Nanobody variants against a pyridoxamine 5'-phosphate oxidase family protein

This site posed a mixed chemical problem: leucines, valines and a tryptophan lay among charged and polar side chains, spread over helix, strands and loops. A binder had to cover the greasy parts without burying polar groups unpartnered. The target was a pyridoxamine 5'-phosphate oxidase family protein from Actinomycetes, and the binder was a 118-residue nanobody.

Target sequence: MGTTDPGTDVKPVLIDLDEDTCWQLLETVSVGRLAWVDAQGPVVVPVNLAVSAGSVVVRTAAYSTIAREVDDSRVAVEVDLFDDQARTGWSVLVRGVARVLLEPAPADAPTAWPTGTKSATVRIRPTKVTGRRLARPV

Starting nanobody: EVQLVESGGGLVQPGRSLTLSCAASGFDVFYGLVGWYRQAPGKQRELVAAILFGSTTYADSVKGRFTISRDNAKNSIYLQMNSLRPEDTALYYCARIIKVFGDIEFVWGQGTQVTVSS

A model of the two together, with the target as the first chain:
């Protein structure tokens, strides 16, 4: 994003994405970042995720700090894909409220991560979905 | 509702070329994971090529001969098939590929037949 061509100064721009596009992009990936605030400040961890019924569903290790700390809490999920060489990419941020599911999740819930550990399922009801993509000026 | 409509199949001789088209509605191909699959008689449906944003993937059997592309203004994807061989004979499907945790789900078109025979 700092490179200029001789004779012209063409910089990539960020373009806001509408919500339907954001949800479409979230269906192309299975890994993202879950963020929340604890007593010591912001926390961000990688998570396996899926989209289900207008929500983001995250699977994490059962009885983990994540499961205990995020229930009934405001959280964010971030997903991105960037190609530095092509200077293109996108990011999506889902802000919402998390609920930990105490019973087996629906069949479309993420596979447990890591393997061999019991999992907990966290459903994030979205309150705001935003996204942007990196594009070259026309 | 997502719909995919393939066209461009036909009967061609070995060594010739053919372009398949897929018109999509209900989603934007630019932001989707989309591709071409094929199914020969008596065989399982297999991936031919896929495109996501700026990345493409090809089956080994078609690398260097087939090219997937898209036209965002027409909301369409294409499969350019060069140097066709009899083993490329199959019903070709356009697909939207949806990641569901560790699995994938598809929205399929109806398919277009490609027959390569001498």

All structures and outcomes here were computed from predicted models of the interface, not measured. Numbering runs sequentially along each chain, with no antibody scheme, and every edit is to the nanobody.

1. F101→W enlarged a CDR3 ring that rested against target L49, A50 and V57. The variant was predicted to bind less tightly than the starting design. It had no reliable pose, so its contacts were unknown, but the indole may have been too big for this strand surface.

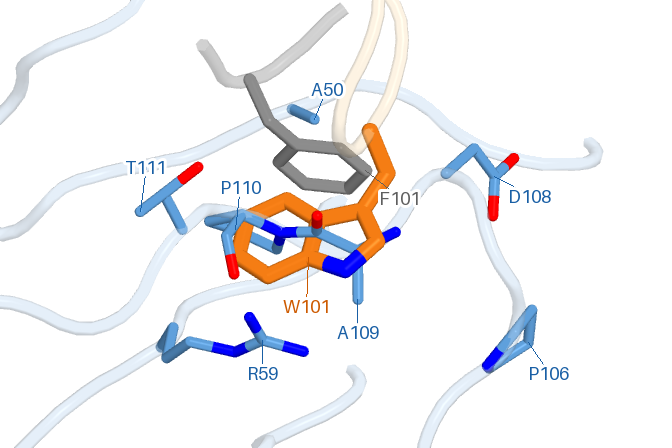
F101→W overlaid on the earlier pose, with the old side chain gray, the new one orange and target residues, including A50, R59 and P110, blue. Only one of the repeated predictions is pictured each time, with dashes for its possible hydrogen bonds; the description keeps to bonds found in a majority of the models.

2. K99→H changed a CDR3 residue that lay against target T28 and V29 and made a backbone-to-backbone hydrogen bond with target E27. The predicted effect was a large loss of binding. No dependable complex emerged. Histidine has the same backbone groups, so perhaps its short, rigid side chain could not follow the surface as lysine did.

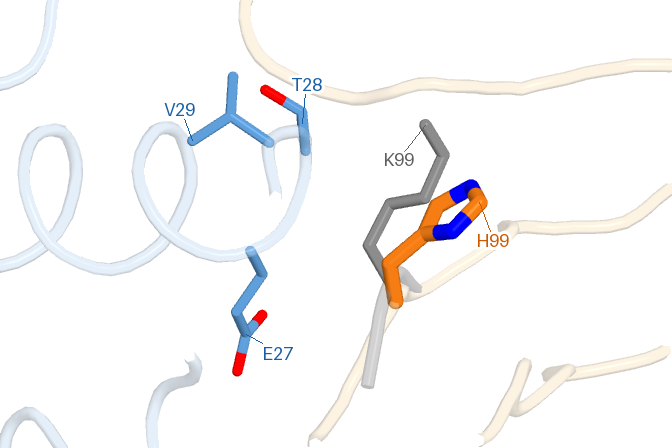
K99→H overlaid on the earlier pose, beside target E27, T28 and V29.

3. F30→Y/R96→Y/K99→Y introduced three tyrosines. F30 had touched target R133, R96 had formed a salt bridge with target E27, and K99 had run along target E27 to V29. Predicted affinity fell far below that of the start, and the pose was uncertain. Removing two positive charges near a glutamate was a plausible cause, though no single edit could be blamed.

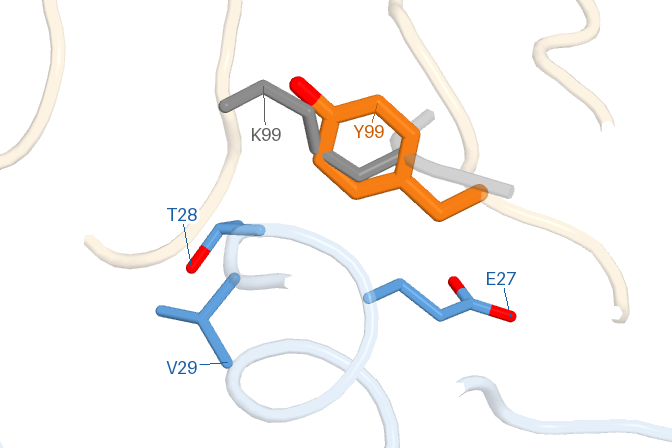
K99→Y overlaid on the earlier pose, beside target E27, T28 and V29.

4. G32→Y put a large ring on a CDR1 glycine that only grazed target Q24 and T28. Modelling placed the variant far below the start. It could not be positioned with confidence, and a likely explanation was a lack of room so close to the target helix.

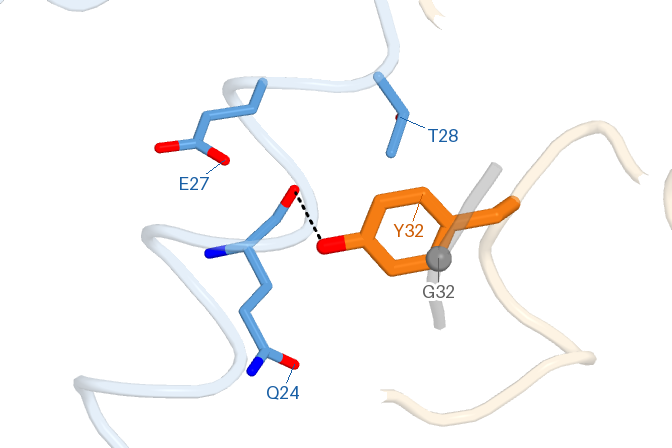
G32→Y with target Q24, E27 and T28.

5. D28→N neutralized a CDR1 residue that made a backbone hydrogen bond with target Q24. This variant was expected to bind less tightly than the start, and its placement was unresolved. The old contact did not explain the loss, since asparagine could make the same backbone bond.

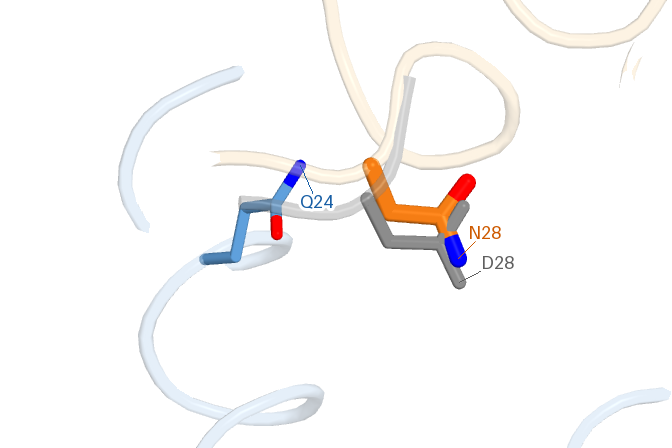
D28→N with target Q24.

6. G102→P altered a CDR3 position that had no consistent contact with the target. What this did to computed binding was reduce it sharply. There was no trustworthy pose to inspect, but proline restricts the backbone and removes its NH, which could have distorted the loop carrying F101.

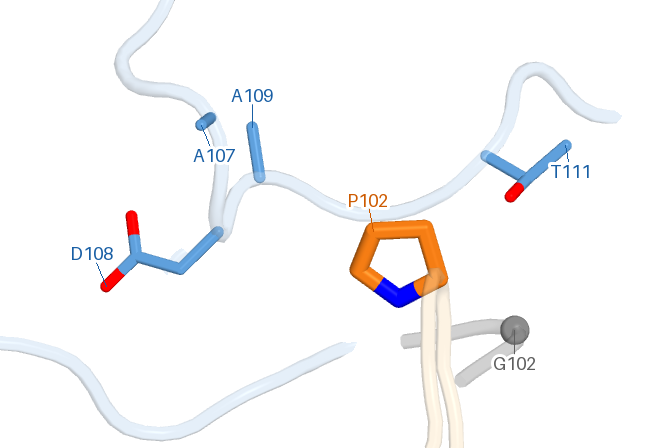
G102→P overlaid on the earlier pose, near target A107, D108, A109 and T111.

7. Y31→D/F101→M/G102→Y changed two loops. Y31 had covered target L17, T21, L25 and R133, hydrogen bonding to the last. F101 had sat on target L49, A50 and V57, while G102 had no regular partner. Predicted affinity dropped steeply, with no convincing pose, so the start remained the best design so far. Losing two well-packed rings could account for that, although the three effects were not separable.

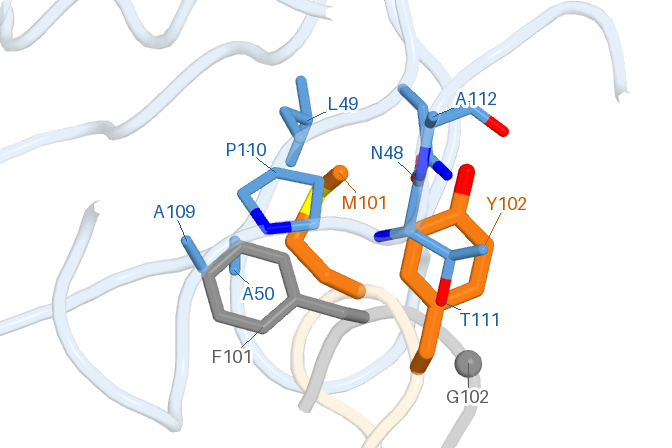
F101→M/G102→Y overlaid on the earlier pose, near target N48 to A50 and A109 to A112.

8. G54→D added a carboxylate at a CDR2 position with no lasting target contact. The prediction put it above the start, and it became the best design so far. D54 hydrogen bonded to target T88, which suggested that a short acceptor had reached a hydroxyl that glycine left unused.

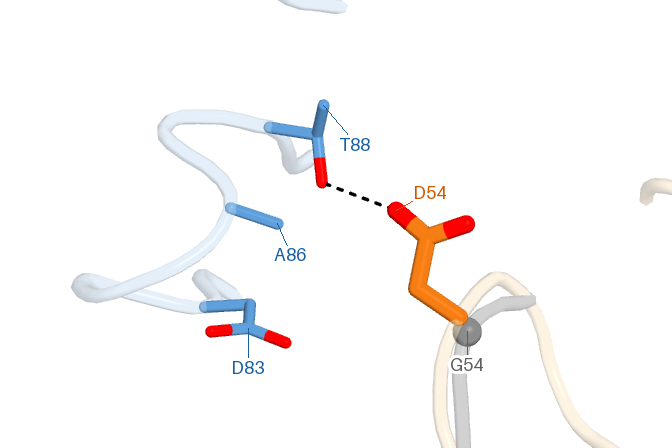
G54→D with target D83, A86 and T88.

9. F30→L replaced the CDR1 ring lying against target R133. The variant was predicted to bind about as well as the G54→D design and was not kept. L30 made no steady contact, implying that the ring's packing on the arginine had contributed little.

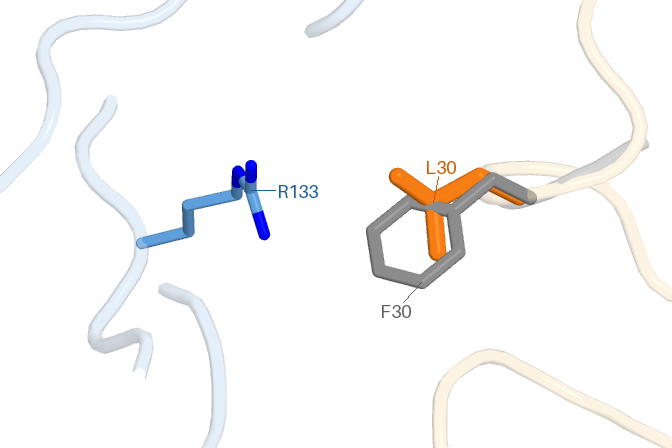
F30→L with target R133.

10. F101→Y added a hydroxyl to a ring that, in the best design so far, contacted target N48, L49, A50, V57, V58 and R59. Its modelled effect was to reduce binding, and no pose was well supported. Together with the tryptophan result, this suggested a snug site with little tolerance for extra bulk or polarity.

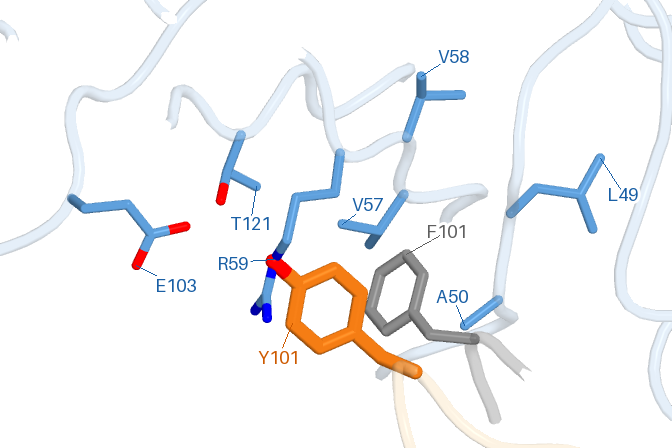
F101→Y overlaid on the earlier pose, among target residues including L49, A50, V57 and R59.

11. F53→I put a branched aliphatic side chain in place of a CDR2 ring that leaned on target T88, G89 and W90. Predicted affinity rose greatly, and the edit was carried forward with G54→D. I53 packed against target W90 and R133. Binder Y31 gave up its packing and hydrogen bond with target R133 but gained a backbone hydrogen bond to target Q24, while binder D54 lost its bond to target T88. The smaller side chain may have let both loops settle better, outweighing those losses.

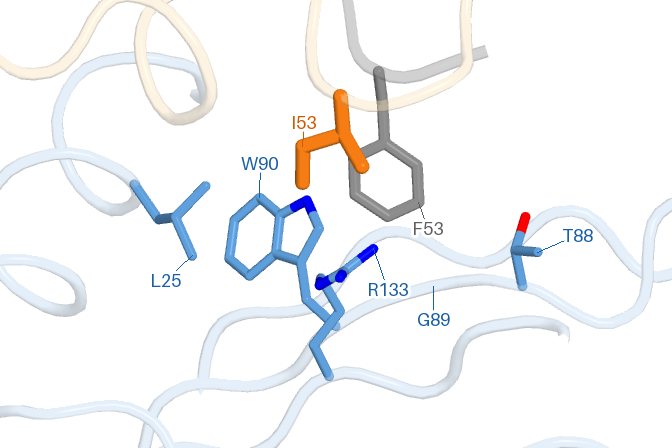
F53→I with target L25, T88, G89, W90 and R133.

12. F30→L was tried again on the I53 design, where F30 still rested on target R133. It came out roughly level with that design in the prediction, and F30 stayed. L30 only brushed the arginine, and binder Y31 regained its hydrogen bond to it. Once more, the ring seemed dispensable.

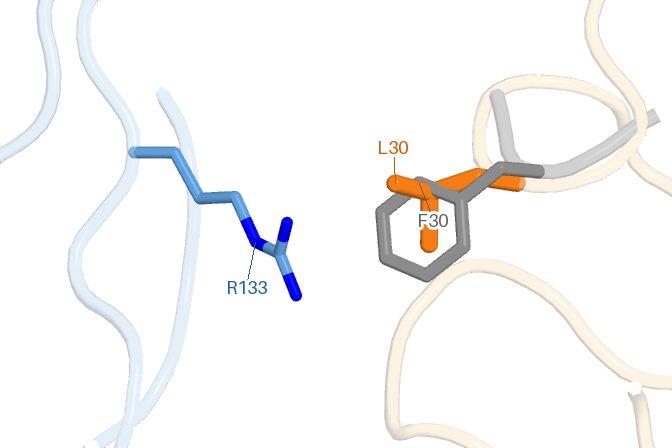
F30→L beside target R133.

13. I97→L/G102→Q/D103→N changed three CDR3 residues. I97 had lightly touched target E27, G102 had skimmed target S30, and D103 had no stable contact. The variant was expected to bind more tightly than the best design so far, and all three edits were kept. L97 still grazed target E27, Q102 brushed target N48, and N103 remained unengaged. These faint contacts did not explain the gain, and no edit could be credited alone.

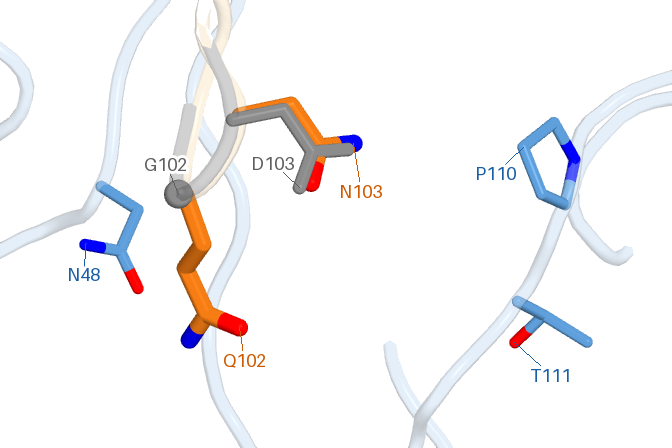
G102→Q/D103→N with target N48, P110 and T111.

14. G32→L placed an aliphatic side chain where glycine made glancing contact with target Q24 and T28. The computed result was much weaker binding than for the round 13 design, with no credible pose. Leucine and tyrosine had now fared alike, which pointed to a shortage of space.

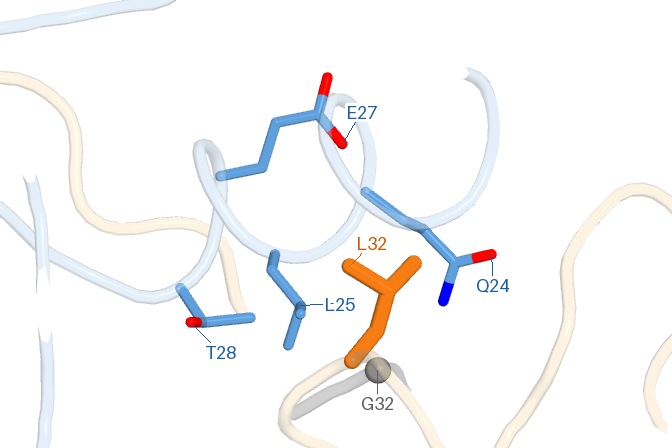
G32→L overlaid on the earlier pose, beside target Q24, L25, E27 and T28.

15. R96→T removed the CDR3 arginine that formed a salt bridge with target E27. Modelling ranked it far below the best design so far and left its pose undetermined. Threonine is short and neutral, so the missing charge pair was the likely cause, consistent with round 3.

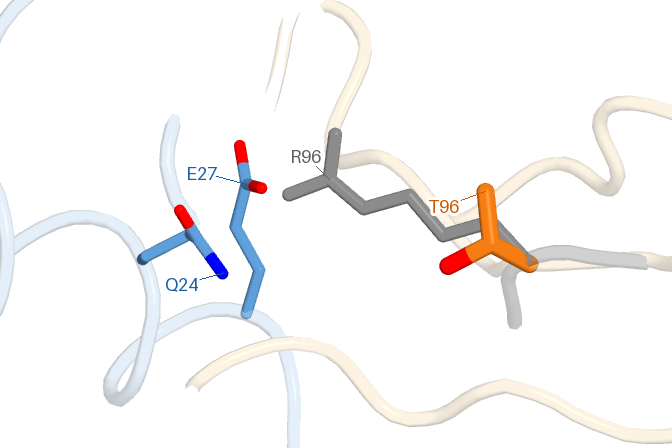
R96→T overlaid on the earlier pose, near target Q24 and E27.

The best design overall came from round 13 and carried F53→I/G54→D/I97→L/G102→Q/D103→N. It was predicted to bind far better than the start, with a confidently modelled interface.

Final nanobody: EVQLVESGGGLVQPGRSLTLSCAASGFDVFYGLVGWYRQAPGKQRELVAAILIDSTTYADSVKGRFTISRDNAKNSIYLQMNSLRPEDTALYYCARLIKVFQNIEFVWGQGTQVTVSS

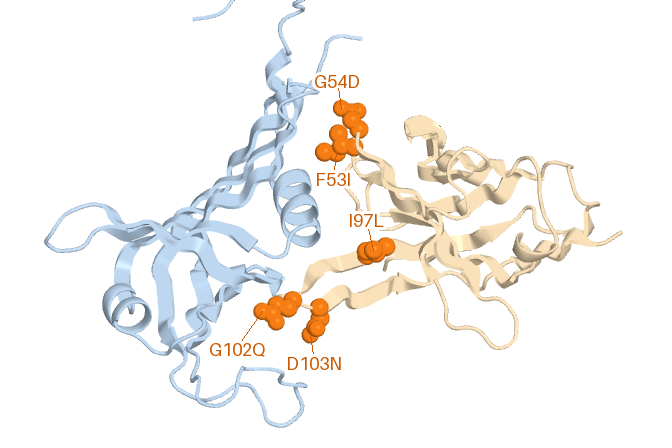
The whole final complex, with the target pale blue, the binder pale orange and side chains that differ from the start as orange spheres.

Around the target helix, the predictions favored arginine at binder position 96 to pair with target E27, and lysine at 99 to lie along target T28 to S30 while bonding to the E27 backbone. They also favored glycine at 32. Binder Y31 covered target L17, T21 and L25, though it was never edited alone. Binder F27, L33, L52 and I98 added packing that was not tested.

On the strands, the predictions favored hydrophobic side chains of a particular size: isoleucine at binder position 53 against target W90 and R133, and phenylalanine at 101 against target N48 to A50 and V57 to R59. In the final model, F101 also shared a backbone hydrogen bond with target L49. Aspartate at binder position 54 helped when introduced, although its hydrogen bond did not persist. Binder L97, Q102 and N103 were supported only as a set, and position 30 accepted phenylalanine or leucine.

The changes to avoid in the binder, by these predictions, were bulk at 32, a larger or more polar ring at 101, loss of the arginine at 96, histidine at 99, asparagine at 28 and proline at 102.